The target was a nuclear transport factor 2 family protein from Alphaproteobacteria: MLTRQDAMAFAQQWAANWKRLAIDTIVDHFAPEGEMRSPLATKLAGSSTIKGRDAIRTYWHAAYGGLSEPHLTLESAAWDGELQRLTVWWSAPLPGGPTRACEMMDFDADHQIVRSEAYYGAGS

The starting binder was an antibody Fv: VH: QVQLVQSGAEVKKPGASVKVSCKAFGYTRAGRYMHWVRQAPGQGLEWVGWINLDSGDTNYAQKFQGRVTMTRDTSISTAYMELSRLRSDDTAVYYCARLNPFIYSFEIWGQGTMVTVSS VL: DIQMTQSPSSVSASVGDRVTIACRASESIDTSLNWYQQRPGKAPQLLIYAASFLHSGVPSRFSGSGSGTDFTLTINSLQPEDFATYYCQQLLYLPLTFGGGTKLEIK

In silico complex, binder last:
Amino acid sequence: MLTRQDAMAFAQQWAANWKRLAIDTIVDHFAPEGEMRSPLATKLAGSSTIKGRDAIRTYWHAAYGGLSEPHLTLESAAWDGELQRLTVWWSAPLPGGPTRACEMMDFDADHQIVRSEAYYGAGS
Amino acid sequence: QVQLVQSGAEVKKPGASVKVSCKAFGYTRAGRYMHWVRQAPGQGLEWVGWINLDSGDTNYAQKFQGRVTMTRDTSISTAYMELSRLRSDDTAVYYCARLNPFIYSFEIWGQGTMVTVSS
Amino acid sequence: DIQMTQSPSSVSASVGDRVTIACRASESIDTSLNWYQQRPGKAPQLLIYAASFLHSGVPSRFSGSGSGTDFTLTINSLQPEDFATYYCQQLLYLPLTFGGGTKLEIK
């Protein structure tokens, strides 16, 4: 069982890895059959759900592989110990204006992400 | 709980190779990566590389590229590091270490294997 | 490669003293920094992860702080068992790199 202290440290590392677009490092946290959901995935992948770590790797390289590093800021994080669920809130000055979003991540007993989902807030 | 036990000390001549083993007990799939770190006598710690225990993929520090080979045998929960064309400045204690993938830190270390390279 | 510079390289101190060890990264590593303690003849042991979180079982007299490029390990009220060598280590970029170490000796 992951502790709250460990989950908060993970959130900091998660944000640091996204800030530098370390896609392979981020994907390595997923279980082999882990799933990722994002409203942004529908256009490029034909589905809002990407199933499997290898498919997530391919999708994220295709979606983000040519972009400049975002100035991502970790705003806060919340941990639910019973669910083994981490939710991180972040912001970034992306093309199209400021983005505020959160990422929900569920962990298994091997401390791998079995399910994640991205939620994008309304613009200002 | 994971415990890492390494093979015993080795004495080698320049030009030879050495193969160090690291056997995991308890939890063999935790942290899909085994890292190797060395420490020359009286010196600091130097990362050698890692092997993905599931895929066999490797990543070596540039300094060791072409001389190091990391392998594993999943049937006996053992990782190996082989260093070839040994030189006297390869004399060091070689550690295997498991990275805790969640907090991204080396929580579990083997006891170390002293490799001495002398004429 | 990210260069990690530790200072001082050694420090002589008495039991009860407060000791501060510095670590500087050549580029920002956010909070992706670990501290290890190594006693003579032993493997390194994790003290602090993510710059400031104490690993399980580490006494509260140890603390870490910093982000970006400048980091500090502090030992309040030094104990006899704290005489060891301390290493910082960045984990954000490959190759993983360690500081040169700080040897803490009894005065």

The site was mostly helical, running from Q5 to R20, with D28 and the loop residues L2 and D110 also taking part. Target residues carry no prefix, while H: and L: mark the binder's heavy and light chains, each numbered sequentially. The light chain lay along Q5, A9, A16 and R20, and CDR-H3 reached toward D6, F10 and F107. All structures were computed, and each mutation's effect was inferred from those predictions rather than measured.

## Trial 1: H:F102I/L:S32V

In CDR-H3, H:F102 rested against L2, D6, A7, F10 and F107, while L:S32 in CDR-L1 hydrogen-bonded to Q13. The predicted effect of replacing both was positive, and the pair was carried forward.

H:I102 gave up A7, reached H111 and made a backbone hydrogen bond to Q13, as did H:P101. L:V32 only grazed A16. Elsewhere, H:R29 met D110, L:F53 met M8, and H:Y27 lost its hydrogen bond to D110. A smaller hydrophobic side chain may have let CDR-H3 settle against Q13, though neither mutation was tested alone.

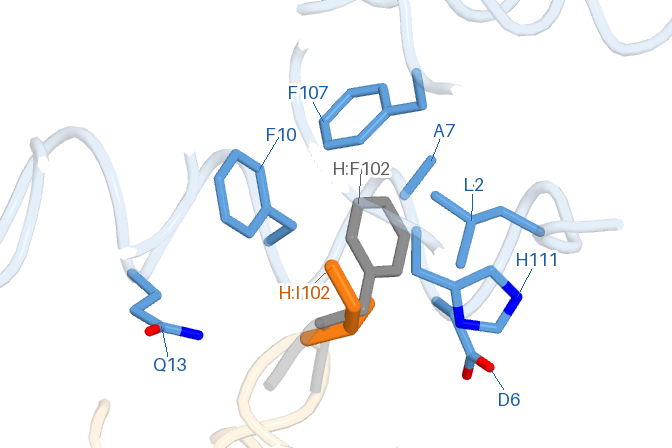
H:F102I is shown with the old side chain gray, the new one orange, and target residues including L2, D6, F10 and F107 blue. Throughout, dashed lines are the polar contacts of just the one model drawn; the description keeps to bonds found in a majority of the models.

## Trial 2: H:Y27H/L:L54I

H:Y27 in CDR-H1 now had no stable target contact, and L:L54 in CDR-L2 hydrogen-bonded to Q5 through its backbone. The mutant ranked about level with the best design so far and was set aside. H:H27 found no partner, and L:I54 retained the bond, which probably depended little on the side chain.

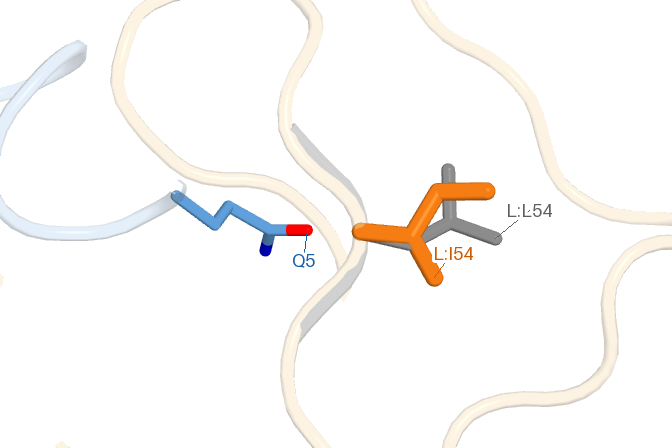
L:L54I is shown beside target Q5.

## Trial 3: L:D30Y

L:D30 in CDR-L1 lay against A16 and formed a salt bridge with K19. Tyrosine was predicted to impair binding, so aspartate stayed. The ring touched both residues but could not pair with lysine's positive charge, and H:R29 lost contact with D110. The added packing apparently did not repay the lost salt bridge.

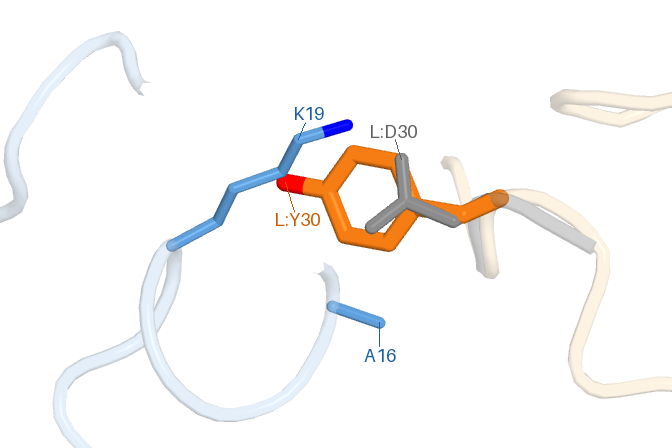
L:D30Y is shown with target A16 and K19.

## Trial 4: H:Y104S

The ring of H:Y104, in CDR-H3, leaned on Q13. The calculation favored serine, which joined the best design so far. H:S104 hardly reached Q13, so no new contact explained the gain. Perhaps the bulky ring had crowded a residue that the loop's backbone was also engaging.

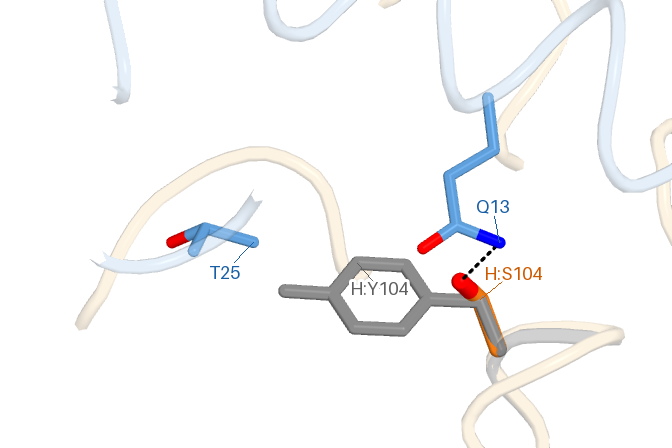
H:Y104S appears with target Q13 and T25.

## Trial 5: L:H55E

L:H55 in CDR-L2 made no lasting contact with the target. Glutamate was predicted to be harmless but no help, and was not adopted. It made no contact either, so its charge probably had little to act on.

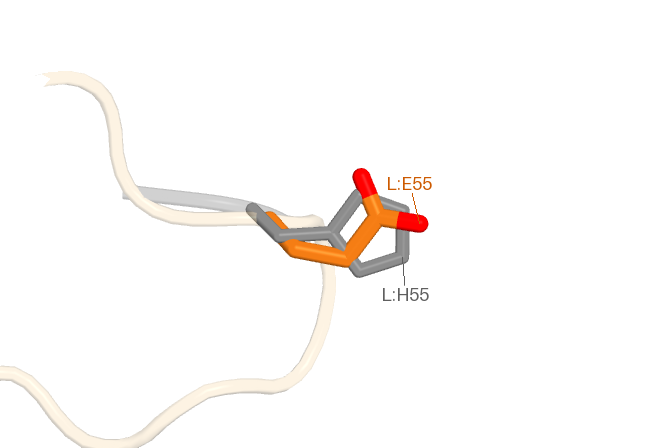
L:H55E is shown with no target residue near enough to draw.

## Trial 6: H:A30T/H:S104Y

H:A30 in CDR-H1 had no regular partner, and H:S104 skimmed Q13. This pair ranked worse and was dropped. H:T30 brushed H111, while the restored tyrosine pressed on Q13 again. Given trial 4, tyrosine was the likelier cause, although threonine could have contributed.

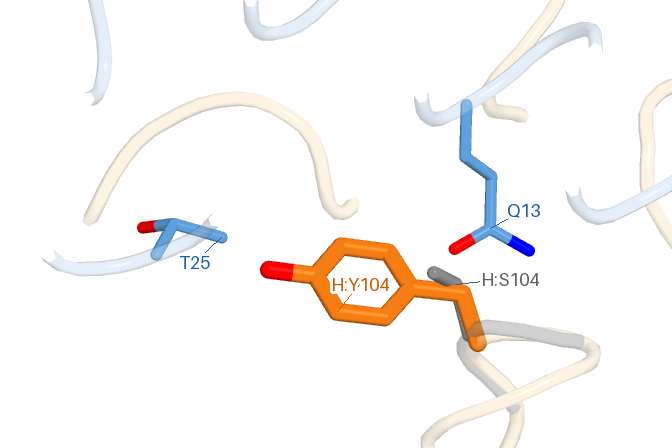
H:S104Y appears with target Q13 and T25.

## Trial 7: H:A30P

H:A30, still free of the target, was changed to proline, which restricts the backbone. The predicted effect was neutral, and alanine remained. H:P30 lightly touched D110, and H:R32 lost its salt bridge with D28, suggesting that this bridge mattered little or that its loss was offset.

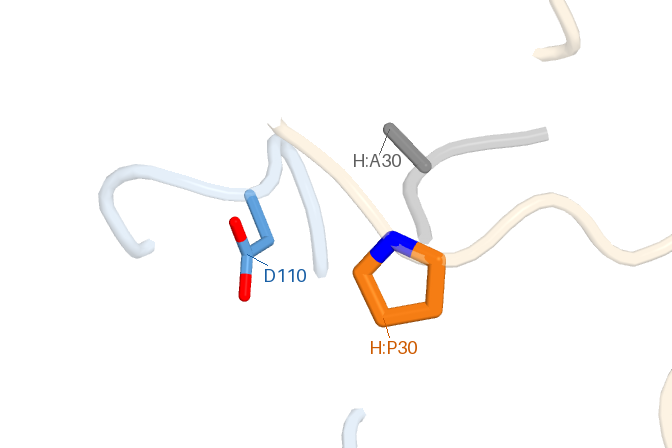
H:A30P is shown near target D110, with the old binder overlaid on the new pose.

## Trial 8: H:I103Y/L:F53Q

H:I103 in CDR-H3 sat against D6, and L:F53 in CDR-L2 covered Q5 and A9. The calculation strongly disfavored the pair, which was discarded. The binder could no longer be placed reliably, leaving its contacts unknown. Extra bulk near D6, loss of the ring over A9, or both might have been responsible.

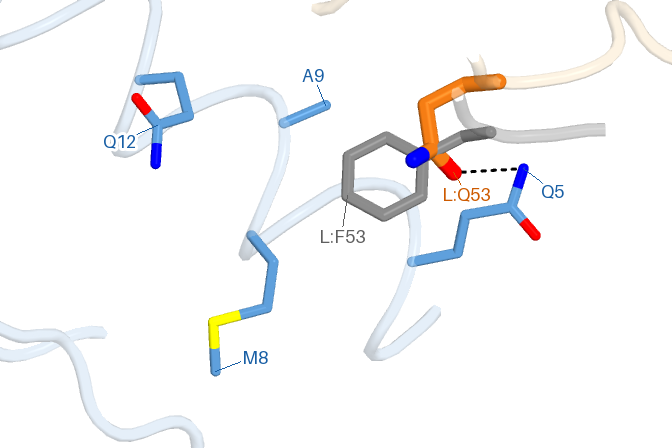
L:F53Q is shown with target Q5, M8, A9 and Q12.

## Trial 9: H:A30P/H:L53T

Neither H:A30 nor H:L53, in CDR-H2, consistently touched the target. The ranking scarcely moved, and the best design so far stood. Both replacements also stayed out of contact, which probably explained the indifference.

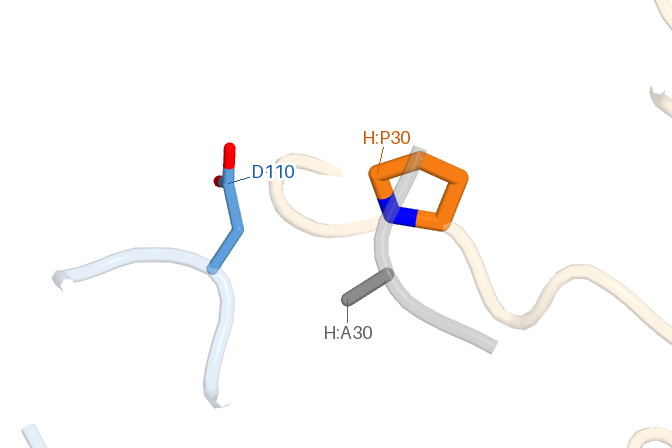
H:A30P is drawn beside target D110.

## Trial 10: L:S52K

L:S52 in CDR-L2 lacked a steady partner on the target. Lysine was predicted to be neither helpful nor harmful, and was not kept. Its longer side chain just reached Q12, presumably too lightly to matter.

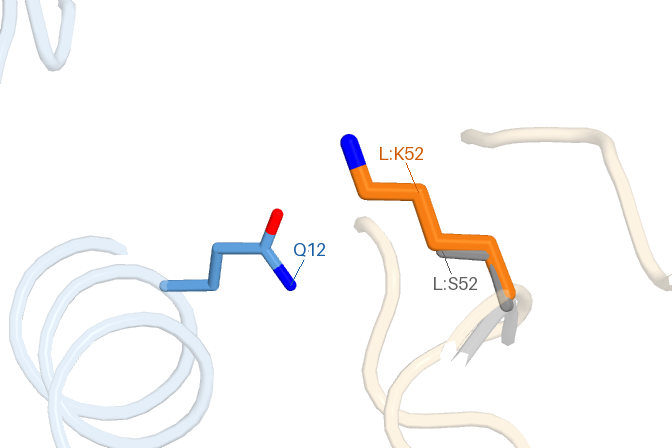
L:S52K is shown near target Q12.

## Trial 11: L:F53N

This time the L:F53 ring over Q5 and A9 was replaced on its own. The predicted effect was strongly negative, and phenylalanine stayed. L:N53 still met Q5 but no longer covered A9. Alanine's methyl group offers a low, nonpolar surface that likely suited a broad ring better than a polar amide, a reading that also fitted trial 8.

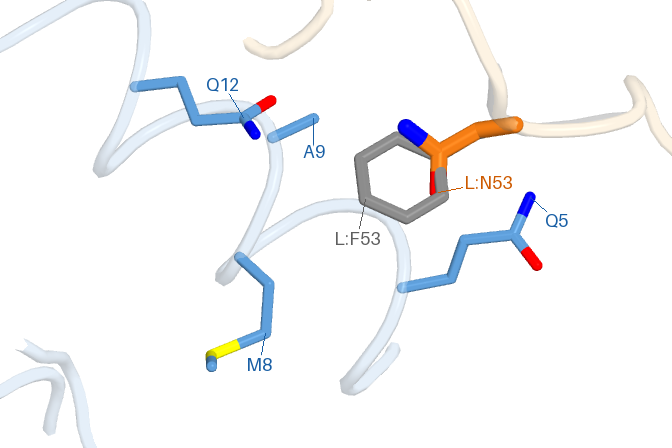
L:F53N appears with target Q5, M8, A9 and Q12.

## Trial 12: L:Y49H

The framework residue L:Y49 lay against Q5 and A9 and hydrogen-bonded to Q5 and D6. Histidine ranked far worse and was rejected. No dependable pose emerged from which to read contacts. Its smaller, more polar ring may have covered this part of the helix poorly.

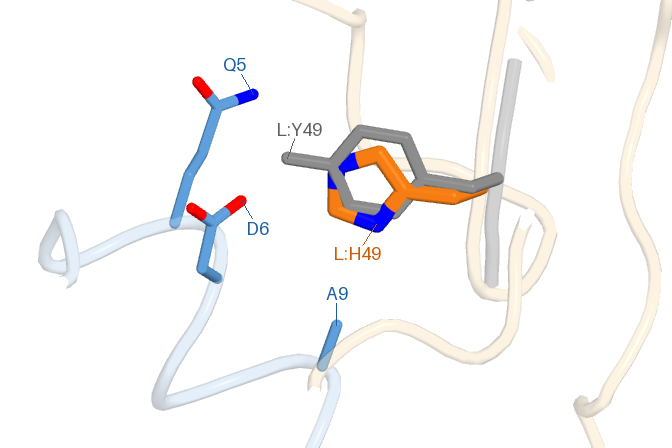
L:Y49H is shown with target Q5, D6 and A9.

## Trial 13: H:A30P/L:L91T

Both H:A30 and L:L91, in CDR-L3, were without stable target contacts. Together the mutations were predicted to improve binding, and both were carried forward.

Neither new residue engaged the target. However, H:R29 gained packing and a hydrogen bond with H111, while H:R32 lost its hydrogen bond to the D28 backbone. Proline had been neutral in trials 7 and 9, which pointed to L:L91T or the combination, possibly acting through loop positioning.

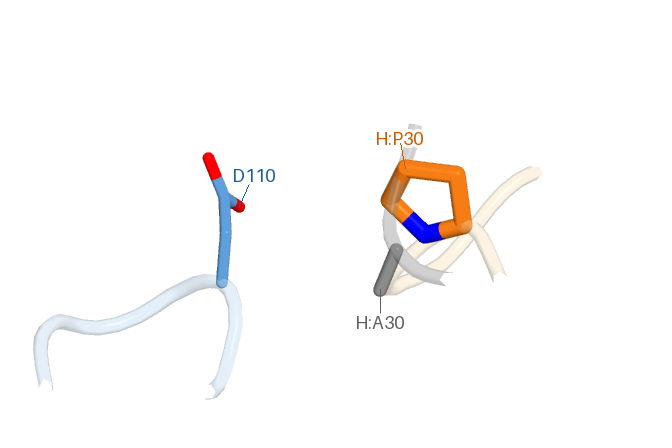
H:A30P appears alongside target D110.

## Trial 14: H:I102V/L:Y49F

H:I102 nestled among L2, D6, F10, F107 and H111, while L:Y49 covered Q5 and A9 and hydrogen-bonded to Q5 and D6. Trimming both was predicted to be harmless, but the best design so far was retained.

H:V102 lost F107 and H111 while keeping its backbone bond to Q13. L:F49 preserved the packing without the hydrogen bonds. Set beside trial 12, this suggested that the six-membered ring mattered more than its hydroxyl, although the paired mutations could have masked each other.

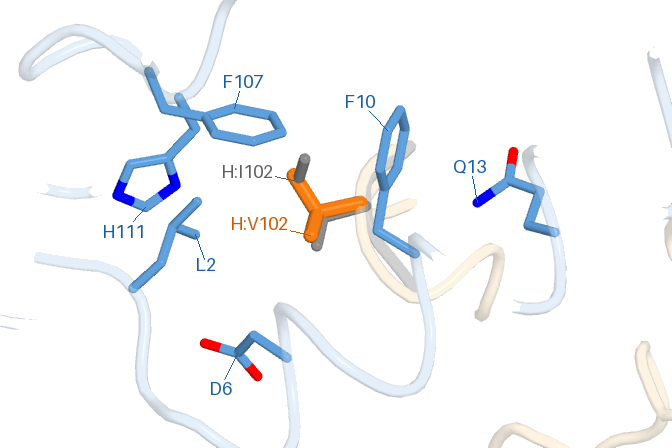
H:I102V is shown among target L2, D6, F10, Q13, F107 and H111.

## Trial 15: H:P101L/L:L54F

H:P101 in CDR-H3 and L:L54 made backbone hydrogen bonds to Q13 and Q5, respectively. The calculation had no clear preference, and the mutations were left out. Both bonds survived, consistent with these positions contributing mainly through the main chain.

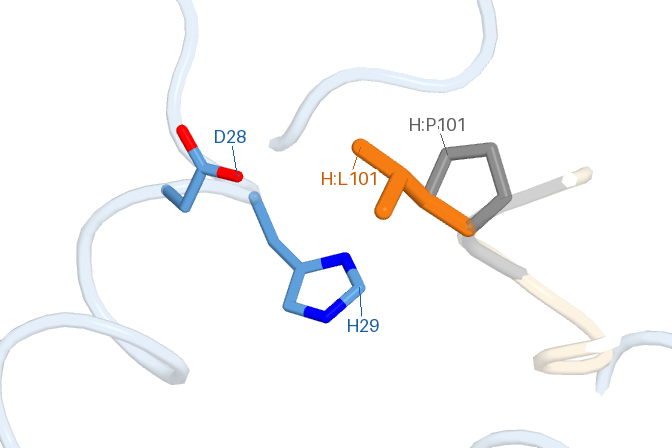
H:P101L is shown with target D28 and H29.

## The final design

The best design overall came from trial 13 and ranked far better than the start. It carried H:A30P/H:F102I/H:Y104S/L:S32V/L:L91T, and its interface was predicted with confidence.

Its sequence was: VH: QVQLVQSGAEVKKPGASVKVSCKAFGYTRPGRYMHWVRQAPGQGLEWVGWINLDSGDTNYAQKFQGRVTMTRDTSISTAYMELSRLRSDDTAVYYCARLNPIISSFEIWGQGTMVTVSS VL: DIQMTQSPSSVSASVGDRVTIACRASESIDTVLNWYQQRPGKAPQLLIYAASFLHSGVPSRFSGSGSGTDFTLTINSLQPEDFATYYCQQTLYLPLTFGGGTKLEIK

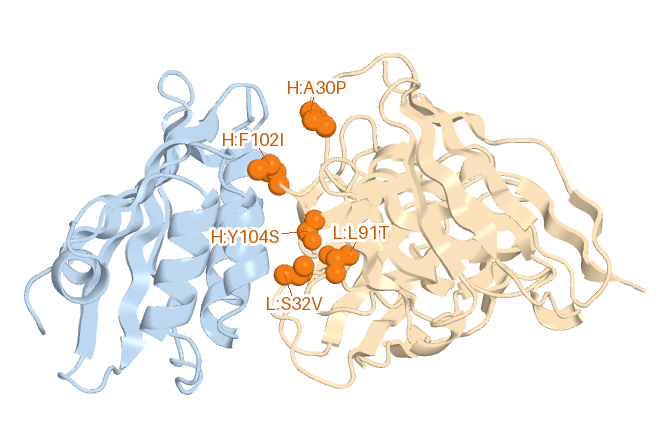
The final complex is shown with the target pale blue, the binder pale orange, and side chains that differ from the start as orange spheres.

Against this target, the predictions favored six-membered aromatic rings at L:49 and L:53 over Q5 and A9, and an acidic residue at L:30 facing K19. In CDR-H3 they favored a small residue at H:104 and accepted isoleucine or valine at H:102, against L2, D6 and F10, with the loop's backbone bonding to Q13. The modelled interface also rested on H:I103 at D6, H:R29 at D110 and H111, and L:L92 and L:Y93 at R20, though none of these was varied alone.

The calculation disfavored smaller polar replacements for the rings over A9, and tyrosine at L:30 or H:104. Mutations at positions with only backbone contacts, or none, usually made little predicted difference, with H:A30P/L:L91T the helpful exception.